Substitutions in a minibinder against a Fulvivirga DUF922 protein

The target is a DUF922 domain-containing protein from Fulvivirga.

Target sequence: MFNIILFVLITNLAPTEYDGMIFWQEGRTIDWADFKGAPNPSSPFDAEANSGVRYTYTFTTQGSAAQVNFEVHSFFNAEQSWIKSQKQTDLLLEHEQLHFDISELHARKLKKAFGEYHFSKSPKKEIEKIFNKINKERAEMQVKYDHESDHSKNKLAQAKWKAFVKAELSTLSRYE

Starting binder sequence: MEEPVFEIKGDATEEELEAKVEEALDKYGEEVEYPVLFFLTMYAIRFEDLSEEEAAEKAKAALKKVLERR

A model of the two together, with the target as the first chain:
Amino acid sequence: MFNIILFVLITNLAPTEYDGMIFWQEGRTIDWADFKGAPNPSSPFDAEANSGVRYTYTFTTQGSAAQVNFEVHSFFNAEQSWIKSQKQTDLLLEHEQLHFDISELHARKLKKAFGEYHFSKSPKKEIEKIFNKINKERAEMQVKYDHESDHSKNKLAQAKWKAFVKAELSTLSRYE
Amino acid sequence: MEEPVFEIKGDATEEELEAKVEEALDKYGEEVEYPVLFFLTMYAIRFEDLSEEEAAEKAKAALKKVLERR
Repeated sequence: MFNIILFVLITNLAPTEYDGMIFWQEGRTIDWADFKGAPNPSSPFDAEANSGVRYTYTFTTQGSAAQVNFEVHSFFNAEQSWIKSQKQTDLLLEHEQLHFDISELHARKLKKAFGEYHFSKSPKKEIEKIFNKINKERAEMQVKYDHESDHSKNKLAQAKWKAFVKAELSTLSRYE
Repeated sequence: MEEPVFEIKGDATEEELEAKVEEALDKYGEEVEYPVLFFLTMYAIRFEDLSEEEAAEKAKAALKKVLERR
């Protein structure tokens, strides 16, 4: 339950981190120290990564021209991500990193969709519709990934997912 | 005057819109009034779902309000 629209407009362009959020960067991986949330002891899982996609947009006029400009970022929410004591493994960390990578993939898909967006009469509703579609696809892929990898326990499935997401990110590298 | 650039969040409040108008008047003086009207009218059409007539009326009222309190 994260509201990603307006609060982001307060932050600097292209920040690497703010307010307990870590932005995705090529070559930067999360570490167990970034999982700052209180563990949920009733969860059947050893860890939970909280990640997502946020966007902001601005309306600009000059002379007789009007346009919309977008900013899109994936994020990892350190304060809402947790790991149970003595459950820290490299395989599980890789699993949680891939959740963040899936969020970055959908940030790139959203950047692409916004780049193709034709500014029209009702941009607020249209922008929300584009975001909701992409964010629904992200949520579905996250669930499918957890289901097929059995939350890191199916190593073959996790390796296949890692290769798939890496390949997909590469095809969208210009949207980083 | 070079053509002024107006930029604002897509979900700006009335107070944020008025602040942008105030900044423009401070920087450019009364020569900026027509660019301000275009900015406010286009914002109202695009983000407040007003007709062109309603947007123009609202834009004129907003500019008048800012000018009167100066």

All structures and binding outcomes here are computer predictions, not laboratory measurements.

1. The first step is p.Ile45Gln, in the binder's second helix, where isoleucine only grazes target Lys121. The variant is expected to be a far weaker binder, and the starting design is kept. No reliable bound arrangement emerges. So marginal a contact does not explain the loss, though a polar side chain here may unsettle the binder's own packing.

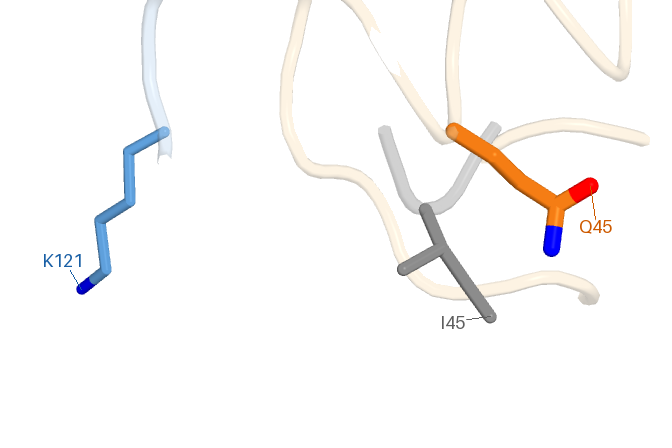
Binder p.Ile45Gln near target Lys121, with the old side chain in gray, the new one in orange and target residues in blue. In every panel, a dashed line is a polar contact in that particular model; only those that persist from model to model count as bonds in the text.

2. In the same helix, p.Arg46Trp replaces an arginine lying against target Phe119 and Pro123. The modelled interaction gets stronger, making this the best design so far. Tryptophan keeps both contacts and adds target Phe59 and Val68, while binder Phe38 picks up target Ala65. A broad aromatic ring probably fills this hydrophobic site better than a flexible, charged chain.

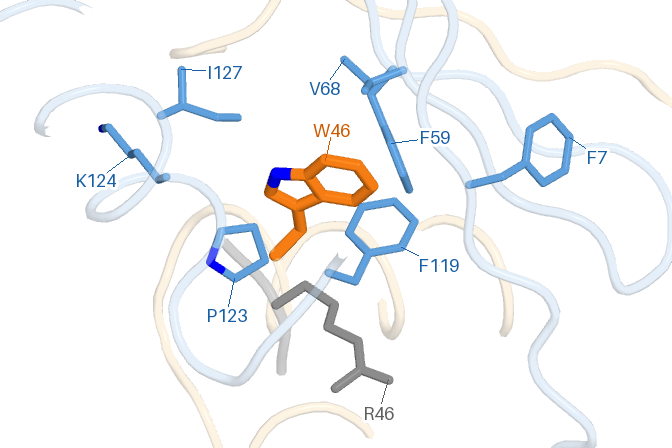
Binder p.Arg46Trp among target Phe59, Val68, Phe119 and Pro123.

3. Next comes p.Phe38Ala + p.Glu52Ala. Binder Phe38, in the second helix, covers target Thr61, Gly63, Ser64 and Ala65, whereas Glu52, in the third, has no consistent partner. The pair ranks lower and is dropped. Ala38 merely brushes target Phe2 and Gly63, and Ala52 makes no lasting contact. Losing the ring's packing is the likelier cause, although neither substitution is tested alone.

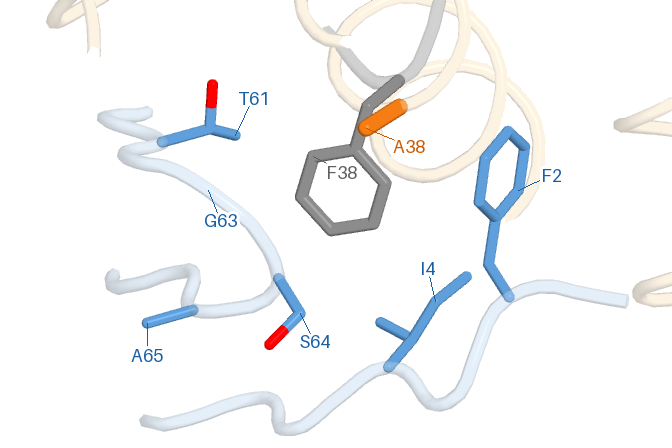
Binder p.Phe38Ala beside target Thr61, Gly63, Ser64 and Ala65.

4. The substitutions p.Phe6Pro + p.Lys9Arg both fall in the binder's strand. Phe6 hydrogen-bonds backbone to backbone with target Thr61, and Lys9 skims target Tyr57 and Thr58. The modelled interaction gets much weaker, so neither is retained. The complex has no dependable pose. Proline lacks an amide hydrogen and fits poorly in strands, so it plausibly breaks the pairing, but a contribution from arginine cannot be excluded.

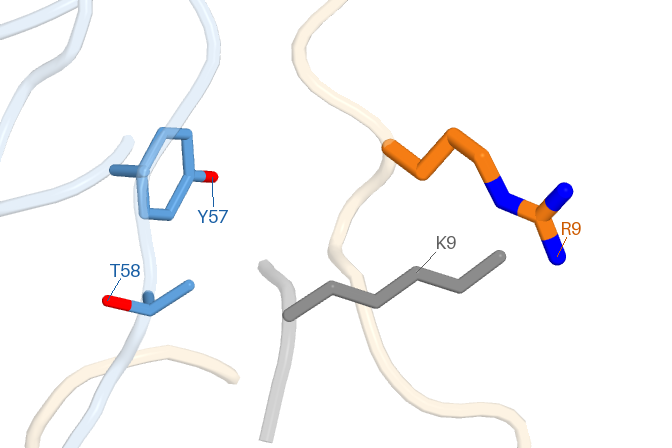
Binder p.Lys9Arg near target Tyr57 and Thr58, with the two designs superimposed.

5. With p.Lys9Glu, the charge is reversed at that same strand position, on the fringe of target Tyr57 and Thr58. The design ranks about level with the best so far and is not adopted. Glutamate touches those residues just as lightly, and binder Phe38 gains target Ala66. Charge at position 9 seems to matter little.

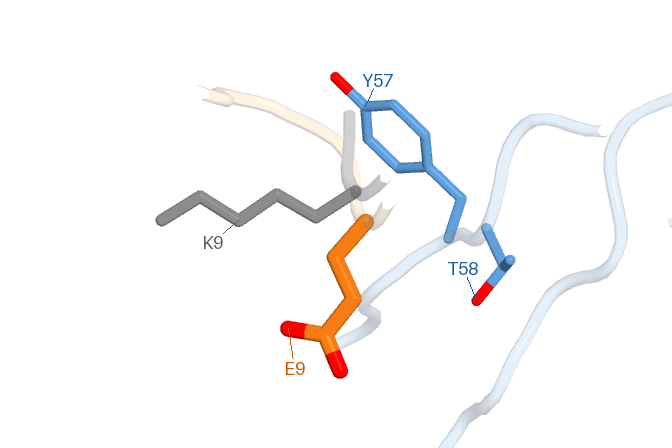
Binder p.Lys9Glu beside target Tyr57 and Thr58.

6. In p.Phe6Leu + p.Phe47Ile, two aromatic residues become aliphatic. Binder Phe6 pairs with the backbone of target Thr61, and Phe47, in the second helix, rests on target Tyr57, Phe59 and Lys124. The result is expected to be a stronger binder, and both substitutions are carried forward. The new residues keep the same partners, while binder Glu7 gains packing on target Thr60 and binder Phe39 on target Thr61. Smaller hydrophobic groups may let the surfaces settle closer, but the credit cannot be divided between them.

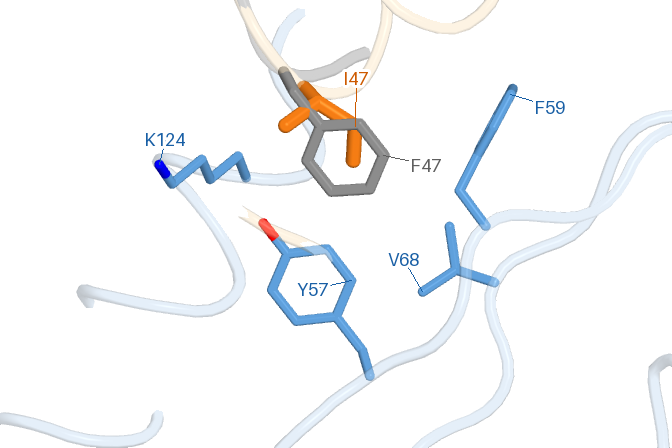
Binder p.Phe47Ile with target Tyr57, Phe59, Val68 and Lys124.

7. Near the binder's amino terminus, p.Glu3Gln removes a charge. This loop glutamate bonds through its backbone to target Gln62, and both packs against target Gly63 and hydrogen-bonds to its backbone. The modelled interaction is essentially unchanged, and Glu3 stays. Glutamine loses only the hydrogen bond to Gly63, which therefore appears dispensable.

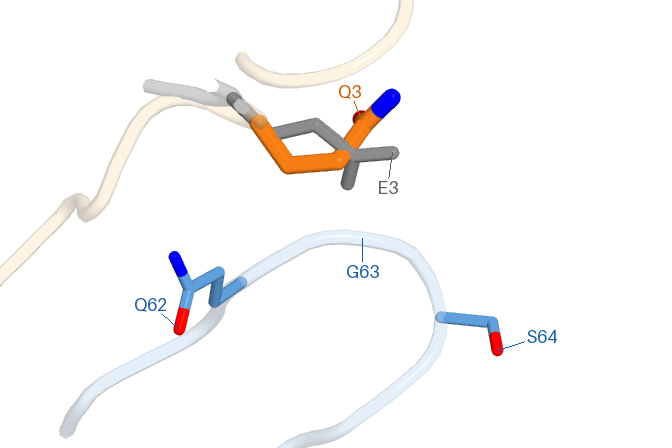
Binder p.Glu3Gln beside target Gln62, Gly63 and Ser64.

8. This step combines p.Val5Ile + p.Lys9Val. Binder Val5, just before the strand, leans on target Gln62, while Lys9 hardly reaches target Tyr57 and Thr58. The variant ranks far lower and is discarded. The binder shifts, leaving Ile5 faintly touching target Ile4 and Ile5, and Val9 near target Leu9. Its hydrogen bonds to target Gln62 and Thr61 disappear, as does its packing on Thr60. A more hydrophobic strand may be drawn toward the target's greasy amino terminus, though either substitution could be responsible.

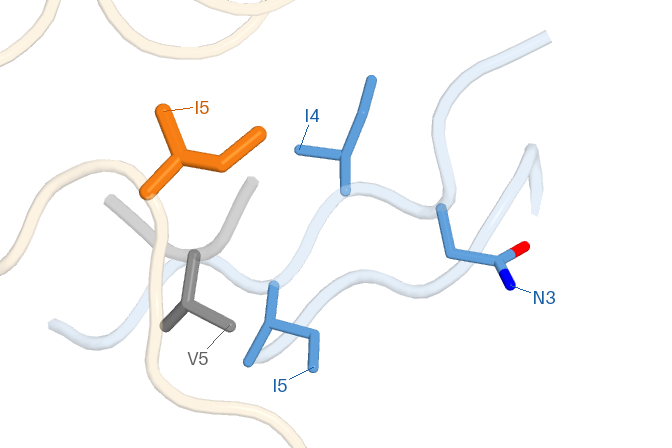
Binder p.Val5Ile with target Asn3, Ile4 and Ile5, with the two designs superimposed.

9. Back in the second helix, p.Phe39Asn replaces a ring that sits on target Phe59 and Thr61. This is expected to be a weaker binder, so Phe39 remains. Asparagine reaches only Thr61, and binder Asp11 loses its bonds to target Tyr57 and Lys124. New contacts, from binder Glu7 to target Thr58 and from binder Phe38 to target Phe2 and Ile4, do not compensate. A short polar group probably leaves Phe59 poorly covered.

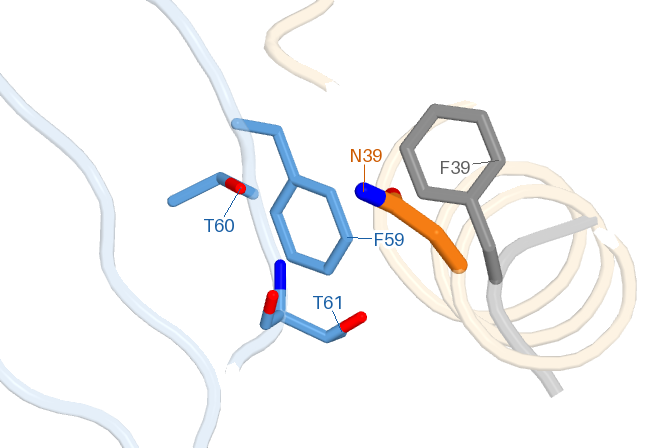
Binder p.Phe39Asn next to target Phe59, Thr60 and Thr61.

10. The substitution p.Leu6Ser alters the strand residue whose backbone pairs with target Thr61. The modelled interaction gets far weaker, and leucine is kept. The binder takes a different pose, in which Ser6 has no stable target contact. Serine could make the same backbone bond, so the side chain evidently matters. Phenylalanine and leucine both support the pairing, suggesting that hydrophobic bulk holds the strand in place.

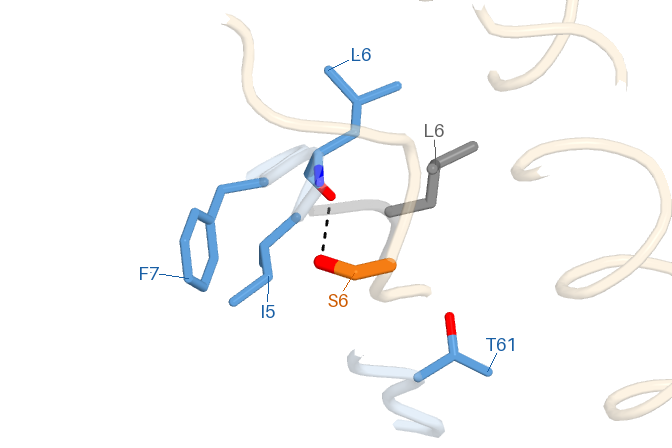
Binder p.Leu6Ser with target Ile5, Leu6, Phe7 and Thr61, with the two designs superimposed.

11. With p.Glu3Asn, a shorter, neutral residue replaces the loop glutamate that bonds to target Gln62 and Gly63. The ranking hardly moves, and the best design so far stands. Asparagine preserves the backbone bond to Gln62 and the packing on Gly63, but not the bond to Gly63; binder Asp11 also loses a hydrogen bond to target Tyr57. As in step 7, position 3 seems to need neither its charge nor that extra bond.

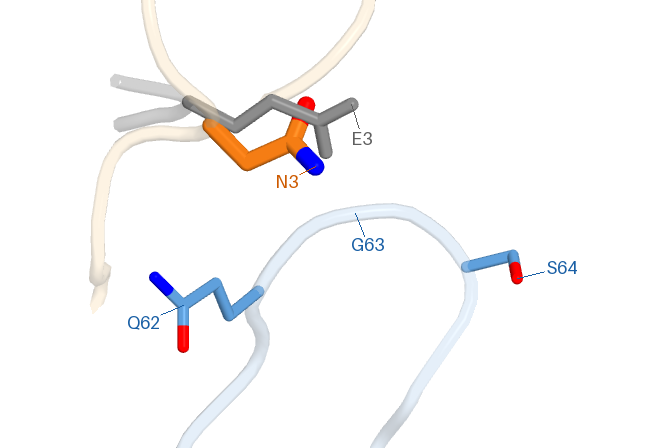
Binder p.Glu3Asn beside target Gln62, Gly63 and Ser64.

12. The pair p.Asp11Trp + p.Trp46Ile changes a loop and the second helix. Binder Asp11 hydrogen-bonds to target Tyr57 and forms a salt bridge with target Lys124. Binder Trp46 touches target Phe59, Ala66, Gln67, Val68, Phe119 and Pro123, and has a backbone bond with Lys124. The design ranks lower and is set aside. Trp11 keeps a backbone bond to Tyr57 but trades the other bonds for packing. Ile46 reaches only target Leu6, Phe59 and Phe119, and the salt bridge from binder Asp49 to target Lys125 goes. An underfilled hydrophobic site is a likely cause, although Trp11 may share the blame.

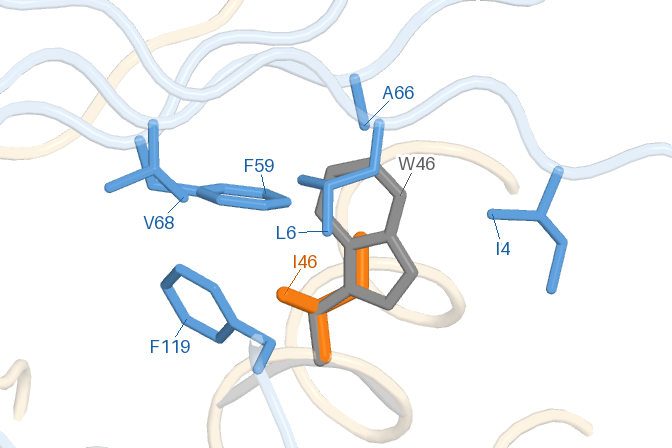
Binder p.Trp46Ile among target Leu6, Phe59, Val68 and Phe119, with the two designs superimposed.

13. In p.Pro4Arg + p.Met42Val, the binder's loop proline only skirts target Thr61, Gln62 and Gly63, while its helical methionine packs against target Phe59 and Ala66. A weaker binder is predicted, and both substitutions are dropped. Arg4 remains peripheral, and Val42 exchanges Ala66 for target Ile4. Binder Tyr34, Phe38 and Thr41 gain target Phe2, but hydrogen bonds to target Gln62 and Tyr57 are lost. Valine's short, branched shape may suit the helix poorly, or the loop may miss proline's stiffness.

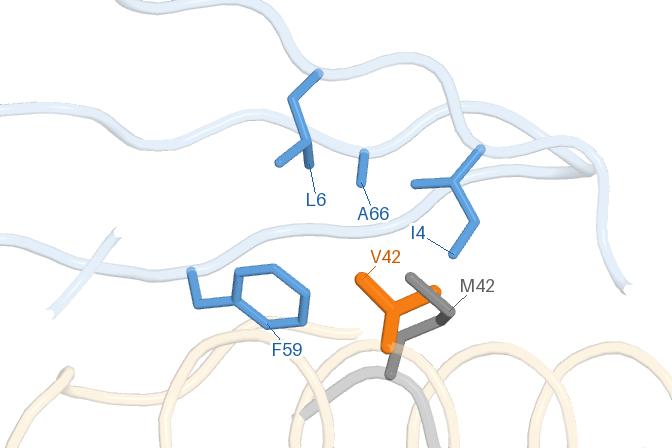
Binder p.Met42Val near target Ile4, Leu6, Phe59 and Ala66.

14. The single substitution p.Met42Gln also replaces the methionine on target Phe59 and Ala66. The modelled interaction gets stronger, and this becomes the best design so far. Glutamine packs on Phe59 alone, and binder Asp11 gives up its bonds to target Tyr57 and Lys124. However, binder Ile45 now packs on target Lys121, and binder Trp46 adds target Ser120 and Lys121. The benefit seems indirect: an unbranched, polar side chain may let this target loop close against the helix.

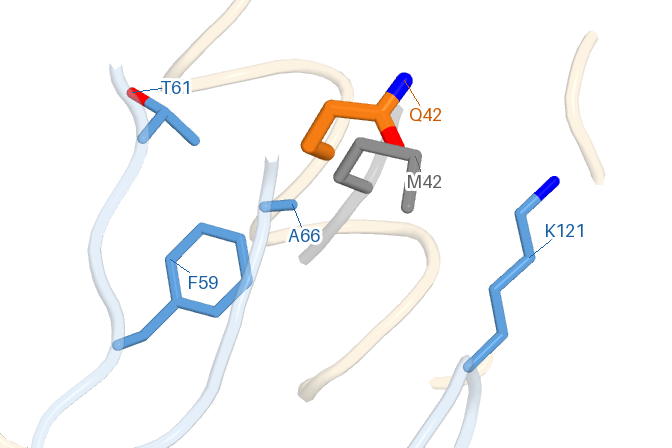
Binder p.Met42Gln with target Phe59, Thr61, Ala66 and Lys121.

15. On the binder's strand, p.Glu7Lys reverses the charge of a residue lying across target Thr58 and Thr60. It ranks lower, so glutamate is retained. Lysine touches only Thr60. Binder Ile47 gains target Tyr57, but Ile45 and Trp46 lose target Lys121, and Trp46 also loses target Gln67. With no salt bridge at position 7, the cause may be fit rather than charge.

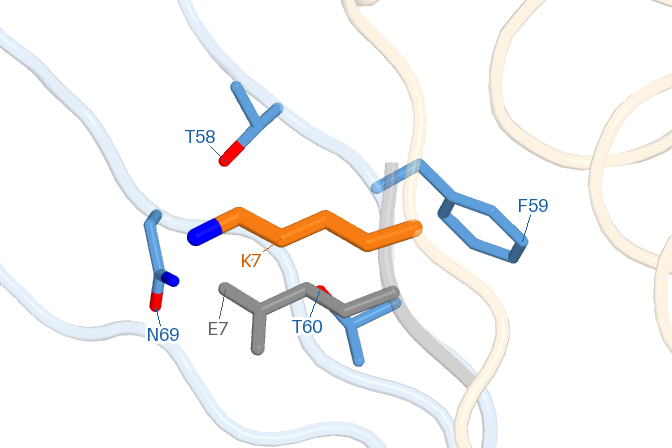
Binder p.Glu7Lys near target Thr58, Phe59, Thr60 and Asn69.

16. With p.Trp46Tyr, one aromatic residue replaces another. Binder Trp46 now contacts target Phe59, Ala66 to Val68, Phe119 to Lys121 and Pro123, and its backbone bonds with target Ser122. The modelled interaction weakens, and tryptophan stays. Tyrosine keeps only Phe59 and Pro123, while target Lys121 loses both the packing of binder Ile45 and a salt bridge with binder Glu52. The smaller ring apparently cannot span the site, consistent with the results for arginine and isoleucine.

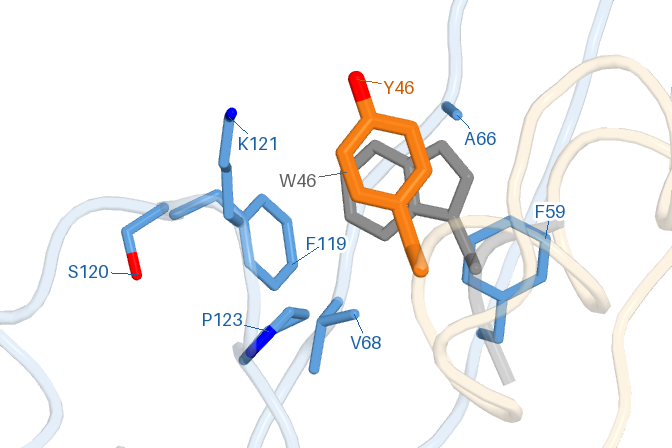
Binder p.Trp46Tyr among target Phe59, Val68, Phe119, Lys121 and Pro123.

17. Two conservative substitutions make up p.Glu7Asp + p.Ile45Leu. Binder Glu7 lies on target Thr58 and Thr60, and binder Ile45 on target Lys121. The variant is expected to be a weaker binder and is not kept. The shorter aspartate retains only Thr60, leucine finds no steady partner, and binder Glu52 loses its salt bridge to Lys121. Length at position 7 and shape at position 45 could each matter, but their effects are not separated.

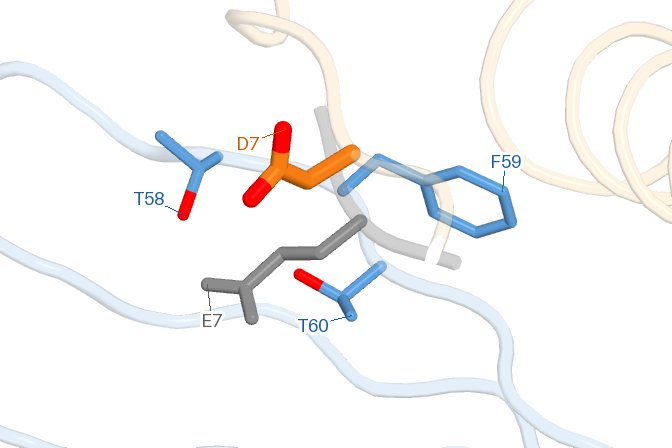
Binder p.Glu7Asp beside target Thr58, Phe59 and Thr60.

18. The substitution p.Gln42Tyr puts a ring where binder glutamine meets target Phe59. The design ranks lower, and Gln42 is preserved. Tyrosine touches Phe59 and target Ile4; binder Ile47 gains target Tyr57, and binder Asp49 forms a salt bridge with target Lys125. Yet binder Ile45 and Trp46 lose the contacts with target Ser120 and Lys121 that arrived with glutamine. Like methionine and valine, tyrosine seems less able to accommodate that loop.

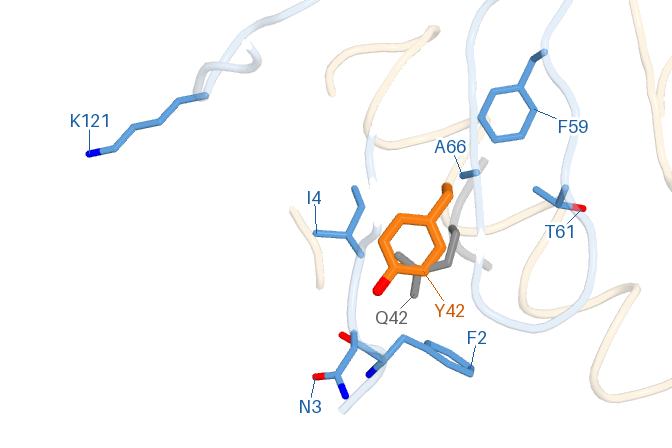
Binder p.Gln42Tyr with target Ile4, Phe59, Ala66 and Lys121.

The best design overall comes from step 14. It carries p.Phe6Leu + p.Met42Gln + p.Arg46Trp + p.Phe47Ile and ranks far higher than the start, with a confidently predicted interface.

Final binder sequence: MEEPVLEIKGDATEEELEAKVEEALDKYGEEVEYPVLFFLTQYAIWIEDLSEEEAAEKAKAALKKVLERR

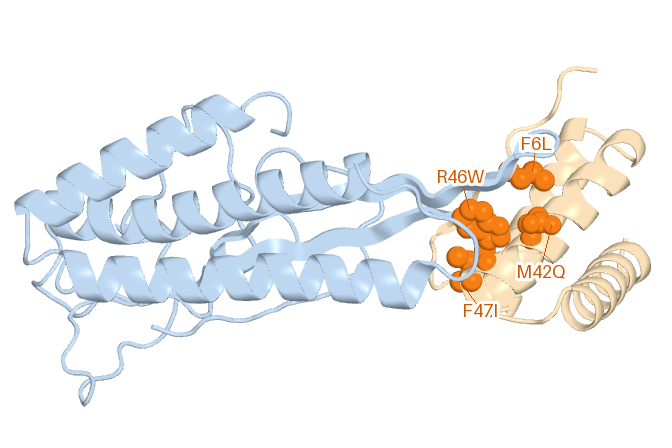
The final complex, with the target in pale blue, the binder in pale orange and side chains that differ from the start as orange spheres.

The predictions favor a binder that pairs a strand with the target's strand and lays a helix over target Phe59. Binder Leu6, Ile8 and Gly10 make backbone bonds with target Thr61, Phe59 and Tyr57, respectively. Position 6 does best with a sizeable hydrophobic residue, and position 7 with a glutamate that spans target Thr58 and Thr60. Position 3 tolerates neutral amides, and position 9 either charge.

On the binder's helix, the predictions favor tryptophan at 46, bridging target Phe59, Val68 and the segment from Phe119 to Pro123. They also favor phenylalanine at 39 and probably 38, glutamine at 42, isoleucine at 45 and a hydrophobic residue at 47, with Tyr43 helping to cover Phe59. At the rim, binder Asp49 bonds to target Ser122 and binder Glu52 to target Lys121, though neither is tested alone.

The substitutions to avoid are serine and probably proline at 6, lysine at 7, asparagine at 39, tyrosine at 42, glutamine at 45 and smaller residues at 46. New contacts with the target's hydrophobic amino terminus are also a poor guide to progress, since here they accompany only designs predicted to bind more weakly.